# Reshaping a minibinder against an MGS-like domain

Our target is an MGS-like domain-containing protein from Archaeoglobales, and the sequence here may be just one domain of it. The site combines helical residues with loops offering serines, an aromatic ring and sulfur-bearing side chains.

Here is the target: MRALISVSSKESVAEFAAKLEEMGVEIIATEGTASYLESRGVRVKHLSEMTGLRETPELKTLYPAVYEAIFSGEIDMVVVDLYPFEDMPCVENIDVGGVSLLRAASKNYRQVMAISTPEQYEEVVENLVNGVTEEFRLKLACEAFERIARYDMAIARWFCSLCSSL

And here is our starting minibinder, 69 residues long: SLQDEMNEEMRRKLIRFIKKLMRNTNDEEYLRDLRSYLDRAKKAKVKDVPKVHQDFLEYYQRVKGKYHD

Predicted complex (target, then binder):
């Protein structure tokens, strides 16, 4: 089993990743997440090692090889959090890469778990112990798309408020 | 005044956001910079809060990709 982890909130992620590693899950992470997890004693592979490309603000997790791995089920767990847009409304907090990863994972929910919040980490661990079902992956996909919908609505409301100020 | 109330809400949100970023990193250089902005945000006169907020956003735009993916 192979997990791609790319999170802005580090809440509980080291503990979660440690449990995944203990269960034999190979962890691939984006640079900021990888550095954090390594500092907490978790063994990870950097995403740049998989892609052979250096991460940049514009390209982050948008490389085709990442999506090919998700659609083939070679990556069978995707862990992303959507930064709460309302905490700091700005264009820099419009998440393109993380949203795209969750959408891709959810599109292949028959093979891939789409984890979208730290609040899901304990339930995921429990399901890994008891055996992950297609029903559980579908539940995660549903929750991921609900969260994306709320996230996008917050962004839309912010843009529209700027238009009203003109 | 309404502008002062808006500025105090901006201050509160900025402080919460900076503290959240500090909880999500172990990088000492980043933490040092975040503490500096946190201190500025706490101490700014209400009229100066928008300037501190803008300065922080410009900084954050430069470093976000490095620390937060």
């Amino acid at each position: 089993m192979r997990a791609l982890i790319s999170v802005s909130s580090k809440e509980s992620v080291a503990e979660f990743a440690a449990k995944l590693e203990e269960m034999g899950v190979e962890i691939i992470a984006t640079e900021g997440t990888a550095s954090y997890l390594e500092s907490r004693g978790v063994r990870v592979k950097h995403l740049s090692e998989m892609t052979g490309l250096r991460e940049t603000p514009e390209l982050k997790t948008l490389y085709p090889a990442v999506y090919e791995a998700i659609f083939s089920g070679e990556i069978d767990m995707v862990v992303v959090d959507l930064y709460p847009f309302e905490d700091m409304p700005c264009v820099e907090n419009i998440d393109v890469g993380g949203v795209s990863l969750l959408r891709a994972a959810s599109k292949n929910y028959r093979q891939v778990m789409a984890i979208s919040t730290p609040e899901q980490y304990e339930e995921v661990v429990e399901n890994l112990v008891n055996g992950v079902t297609e029903e559980f992956r579908l539940k995660l996909a549903c929750e991921a798309f609900e969260r994306i919908a709320r996230y996008d609505m917050a962004i839309a409301r912010w843009f529209c408020s700027l238009c009203s100020s003109l | 005044s309404l502008q002062d109330e808006m500025n105090e809400e901006m201050r509160r949100k900025l402080i919460r956001f900076i503290k959240k970023l500090m909880r999500n990193t172990n990088d000492e250089e980043y933490l040092r910079d975040l503490r500096s902005y946190l201190d500025r945000a706490k101490k700014a006169k209400v009229k100066d809060v928008p300037k501190v907020h803008q300065d922080f956003l410009e900084y954050y735009q430069r470093v976000k990709g490095k620390y937060h993916d």

Every structure and every statement about binding comes from computation, with nothing measured.

At the outset, the binder's helix 1 meets target S9, K10, Y83, D87 and M88, while its helix 3 meets M88, C90, E92 and N93. We compare each mutant with the best design so far, the parent sequence. Swaps always name binder residues.

## L14V, N24S and D69E

L14 grazes target M88, and N24 rests against S9 and K10, hydrogen-bonding to the K10 backbone. The terminal D69 brushes the target around T30.

This mutant's predicted affinity comes out behind the parent's. It has no reliable placement on the target, so we cannot read its contacts. Serine may be too short to replace N24, but the other swaps could also be responsible.

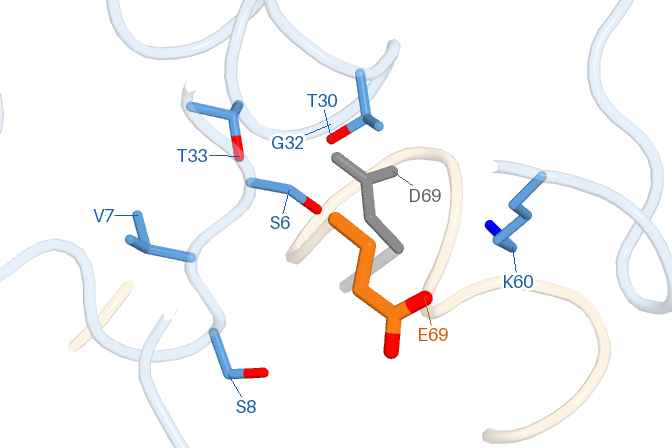
D69E near target S6, T30 and K60, with the old side chain gray, the new one orange and target residues blue. Throughout, dashed lines are the polar contacts of just the one model drawn; some don't hold up in repeat predictions, and the text doesn't count them.

## L14I, F17E and K66N

F17 lies against target Y83 and M88, while L14 skims M88 and K66 skims G32.

These swaps are expected to weaken binding greatly, and the pose is uncertain. My suspect is F17E, which brings a charge to a largely nonpolar patch.

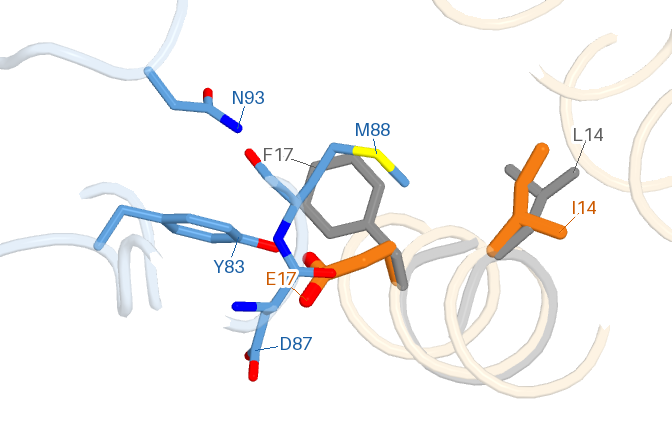
F17E and L14I, laid onto the parent's pose, with target Y83, D87 and M88.

## L57E

L57, on helix 3, nestles against target M88 and C90.

According to the prediction, L57E makes the binder worse at holding the target. No dependable pose emerges, but this swap stands alone. Those sulfur-bearing neighbors probably suit leucine better than a carboxylate, which is costly to pull out of water.

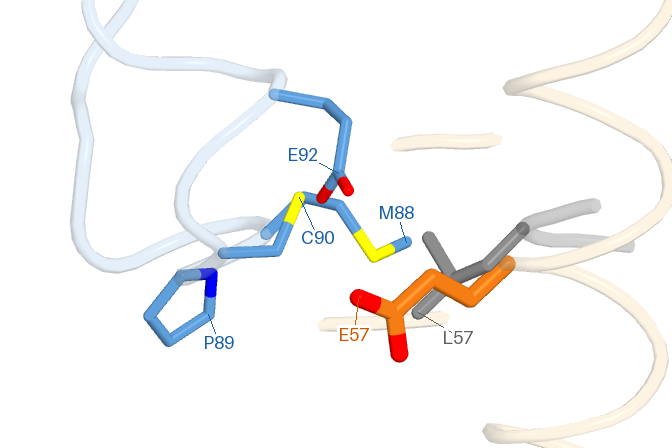
L57E with target M88, P89, C90 and E92.

## N24I, Y67N and D69Y

N24 holds the target's K10 backbone. Y67 lightly touches K10 and G32, and D69 sits loosely nearby.

Modelled affinity falls far behind the parent's, with no settled pose. Isoleucine's side chain cannot hydrogen-bond as asparagine's does, which may explain part of the loss.

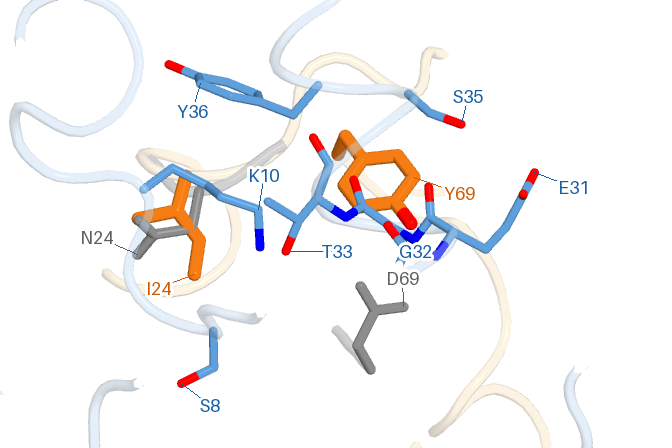
D69Y and N24I, laid onto the parent's pose, with target S8, K10, T30 and Y36.

## F17E, K20R and K64R

F17 and K20 both lean on target Y83, and K20 forms a salt bridge with D87. K64 just reaches K60 and E92.

We expect weaker binding, and the placement is unclear. Both arginines preserve the positive charge, so losing the F17 ring again seems the likeliest cause.

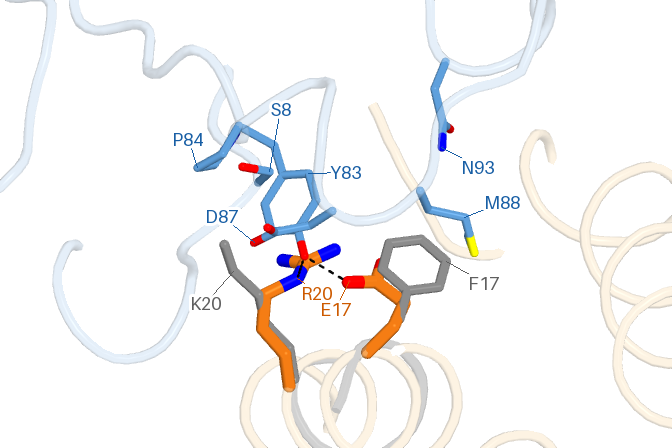
F17E and K20R with target Y83, D87 and M88.

## K64Q, K66H and Y67W

These residues end helix 3 and make only glancing contacts: K64 with target K60 and E92, K66 with G32, and Y67 with K10 and G32.

The prediction makes this mutant worse at holding the target, with no trustworthy pose. Such faint contacts do not explain the loss.

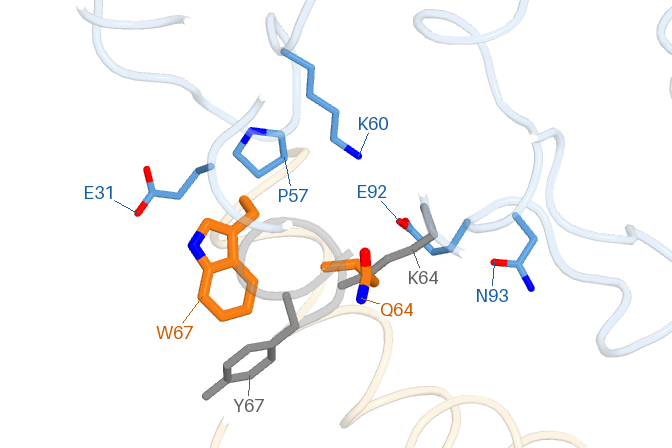
Y67W and K64Q, laid onto the parent's pose, with target P57, K60 and E92.

## K20R, L21F and L57V

K20 meets target Y83 and D87, L57 meets M88 and C90, and L21 has no lasting target contact.

In computed affinity, the parent stays ahead. The mutant's pose is unresolved, though the shorter valine might leave a gap beside M88 and C90.

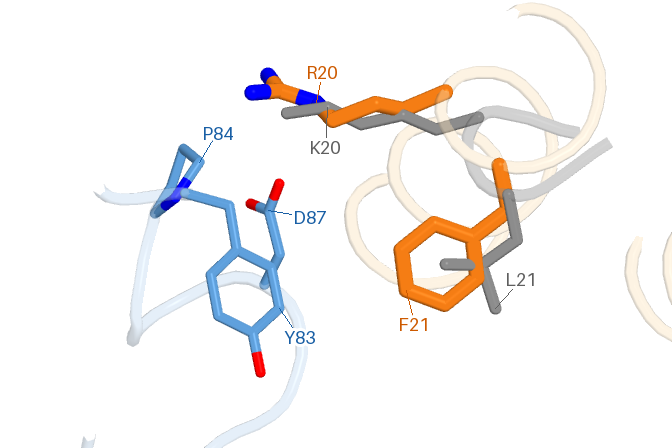
K20R and L21F with target Y83, P84 and D87.

## F17M, K20M and H53M

F17 and H53 both touch target M88, while F17 and K20 share Y83.

The methionines are expected to weaken binding sharply, and no convincing pose appears. Two rings and the charge that pairs with D87 disappear together, which suggests that greasiness alone is not enough here.

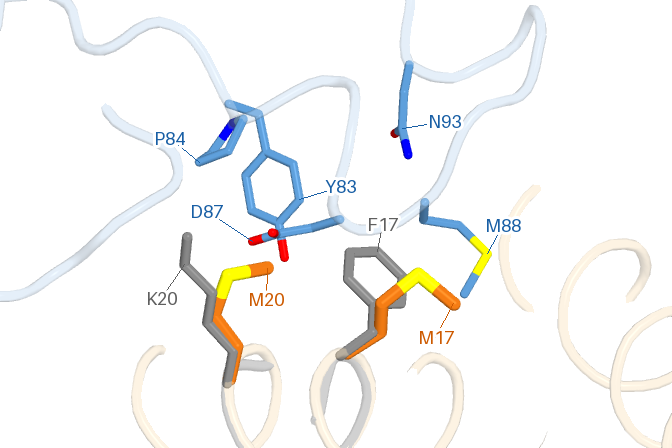
F17M and K20M, laid onto the parent's pose, with target Y83, D87 and M88.

## L14I, L21F and L57M

L57 sits against target M88 and C90, L14 grazes M88, and L21 makes no consistent contact.

By prediction, the hold on the target worsens, and the pose is doubtful. Every swap stays hydrophobic, so shape may matter, at the interface or within the binder.

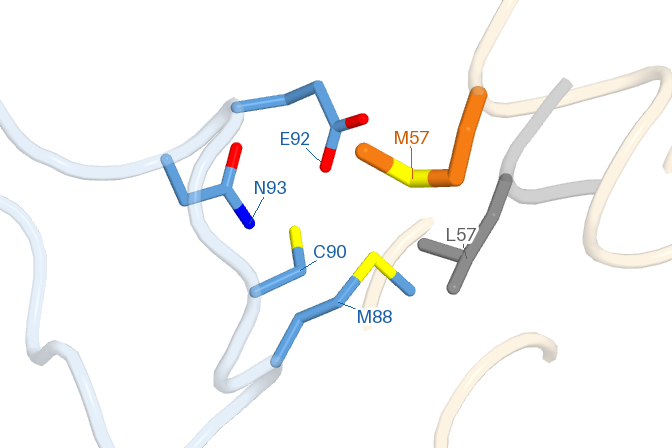
L57M with target M88, C90, E92 and N93.

## L21R, T25A and D69F

Neither L21 nor the loop residue T25 regularly touches the target, and D69 only brushes the region around T30.

Predicted affinity comes out far behind, with no reliable pose. The contacts offer little explanation, although arginine at a leucine position could disturb the binder's own packing.

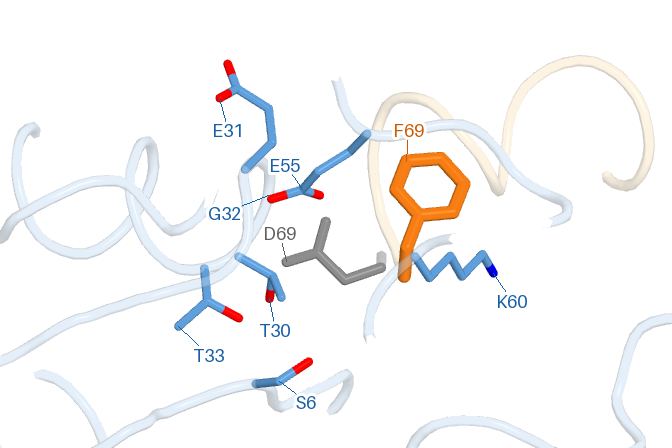
D69F, laid onto the parent's pose, with target T30, E31 and K60.

## H68R

H68, in the binder's tail, skims target V7, S8 and K10.

H68R is expected to leave binding about as it is. The arginine now brushes K60, E92 and N93. Binder Y60 settles against N93, and D69 gains a salt bridge with K10 and a backbone hydrogen bond to K60. The tail seems to rearrange without net benefit, so the starting design remains our parent.

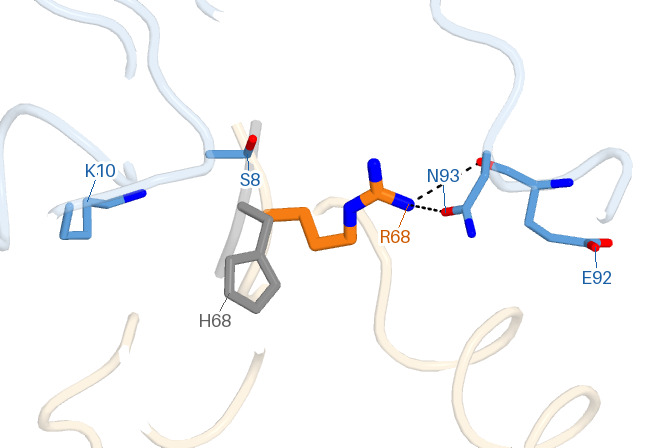
H68R with target S8, K10, E92 and N93.

## R23K, H53Y and K64Y

R23 has no regular target contact, H53 rests on target M88, and K64 grazes K60 and E92.

According to the prediction, these swaps make the binder far better at holding the target, and this mutant becomes the parent sequence.

The pose shifts. Y53 keeps the M88 contact and hydrogen-bonds to the D87 backbone, Y64 lies against E92 and bonds to its backbone, and K23 skims K10. Elsewhere, binder K13 meets D87, R16 forms a salt bridge with it, and F17 reaches N93, while N24 leaves S9. Tyrosine offers both a broad ring and a hydroxyl, which plausibly explains the gain, but we cannot credit any single swap.

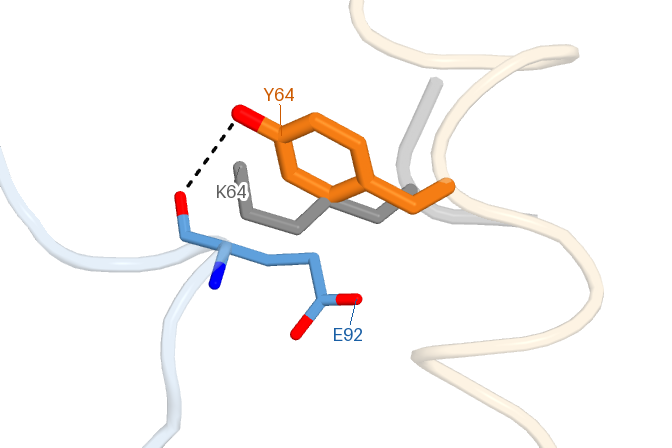
K64Y beside target E92, with the old binder laid onto the new pose.

## H68R again

In this parent, H68 lightly touches target P57.

Here the mutant's modelled affinity comes out behind. Arginine bonds to the P57 backbone and presses against P57 and K60, close to the latter's positive charge. Binder N24, Y60 and D69 gain contacts, but K13 leaves D87, and the hydrogen bonds from N24 to S8 and Y53 to D87 vanish. Repulsion and lost anchors may explain why a previously neutral swap costs something in this pose.

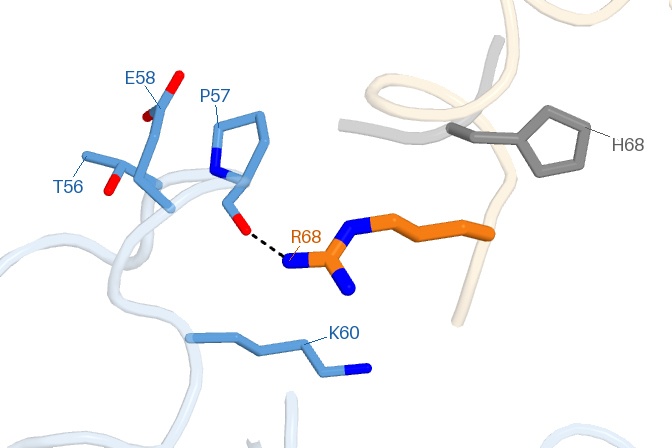
H68R with target T56, P57, E58 and K60.

## L14V, Y53F and Y64N

L14 grazes target M88. Y53 touches M88 and bonds to the D87 backbone, while Y64 touches and bonds to E92.

These swaps are expected to weaken binding severely, and the pose becomes uncertain. Removing the hydroxyl at 53 and the whole ring at 64 probably undoes both anchors, though L14V may contribute.

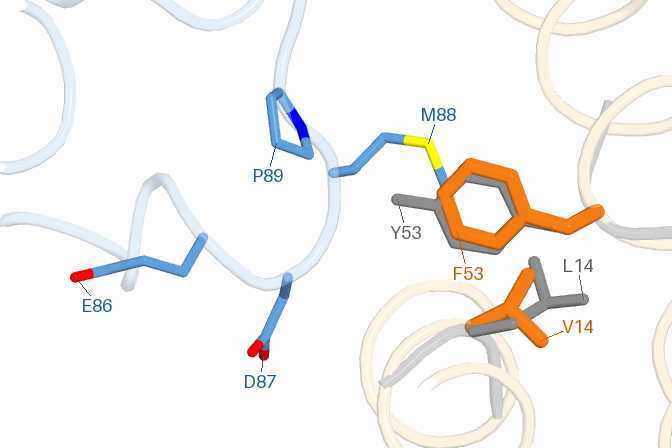
Y53F and L14V, laid onto the parent's pose, with target D87, M88 and P89.

## N26D

The loop residue N26 touched target Y36 and S39 at the start, but has no persistent contact in this parent.

The prediction leaves the binder no better or worse at holding the target. Aspartate also finds no steady partner, which probably explains the tie. We keep the parent.

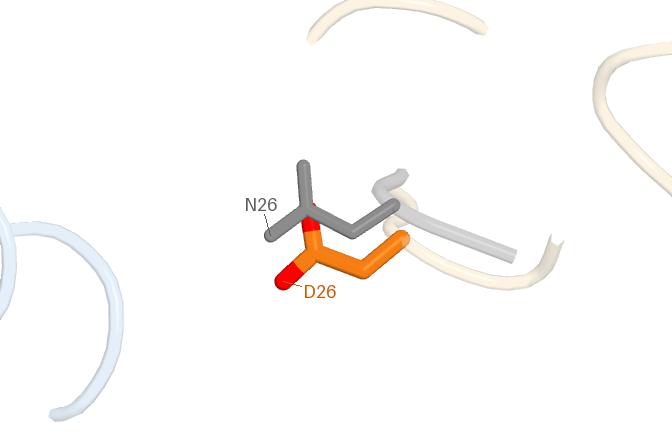
N26D, with no target residue close enough to be drawn.

## K20H

K20 still leans on target Y83, but in this pose it is R16 that makes the salt bridge with D87.

Predicted affinity comes out far ahead, and K20H joins the parent sequence. Histidine keeps Y83 and adds contact with S8. With the lysine's charge apparently dispensable here, a compact polar ring may fit better between those two residues.

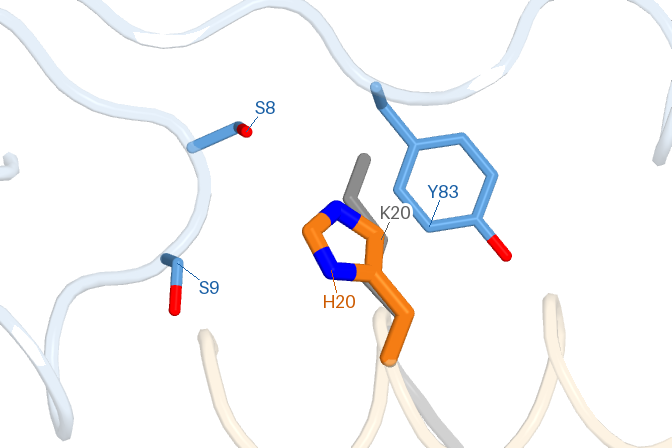
K20H with target S8, S9 and Y83.

## K13M, F56M and Y64F

K13 rests against target D87 and F56 against M88, while Y64 touches E92 and bonds to its backbone.

We expect much weaker binding. M13 still meets D87, but M56 only grazes M88, and F64 keeps the E92 contact without the hydrogen bond. Binder Q61 also loses its bond to E92, and F17 leaves N93. Looser packing and lost hydrogen bonds probably share the blame.

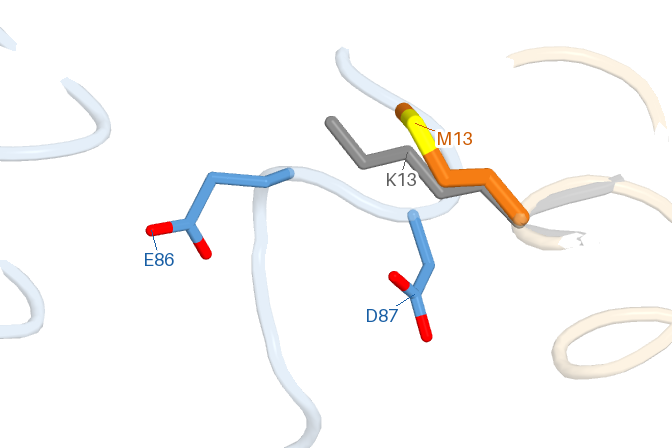
K13M with target E86 and D87.

## What this target wants

The best design carries K20H, R23K, H53Y and K64Y. It is predicted to bind far better than the start, and its modelled interface is a confident one.

Here is its sequence: SLQDEMNEEMRRKLIRFIKHLMKNTNDEEYLRDLRSYLDRAKKAKVKDVPKVYQDFLEYYQRVYGKYHD

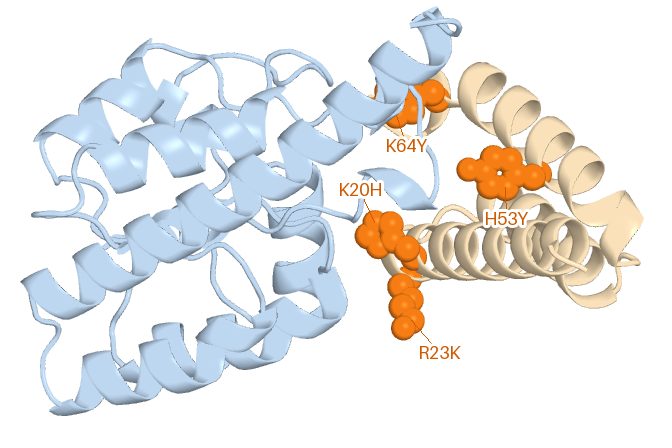
The final complex, with the target pale blue, the binder pale orange and side chains that differ from the start as orange spheres.

The predictions favor nonpolar and aromatic side chains around target M88 and C90, supplied by binder F17, Y53, F56, L57 and Y60. Around that patch they favor hydrogen bonds: Y53 to the D87 backbone, Y64 and Q61 to E92, and Y60 to N93. On helix 1, they favor positive K13 and R16 beside D87, histidine at 20 between S8 and Y83, and asparagine at 24 for the S8 and K10 backbones.

They argue against glutamate at 57, and against arginine at 68 when it presses on target K60. Less firmly, since those swaps come in groups, they discourage giving up the rings at 17 and 56 or the tyrosine hydroxyls at 53 and 64.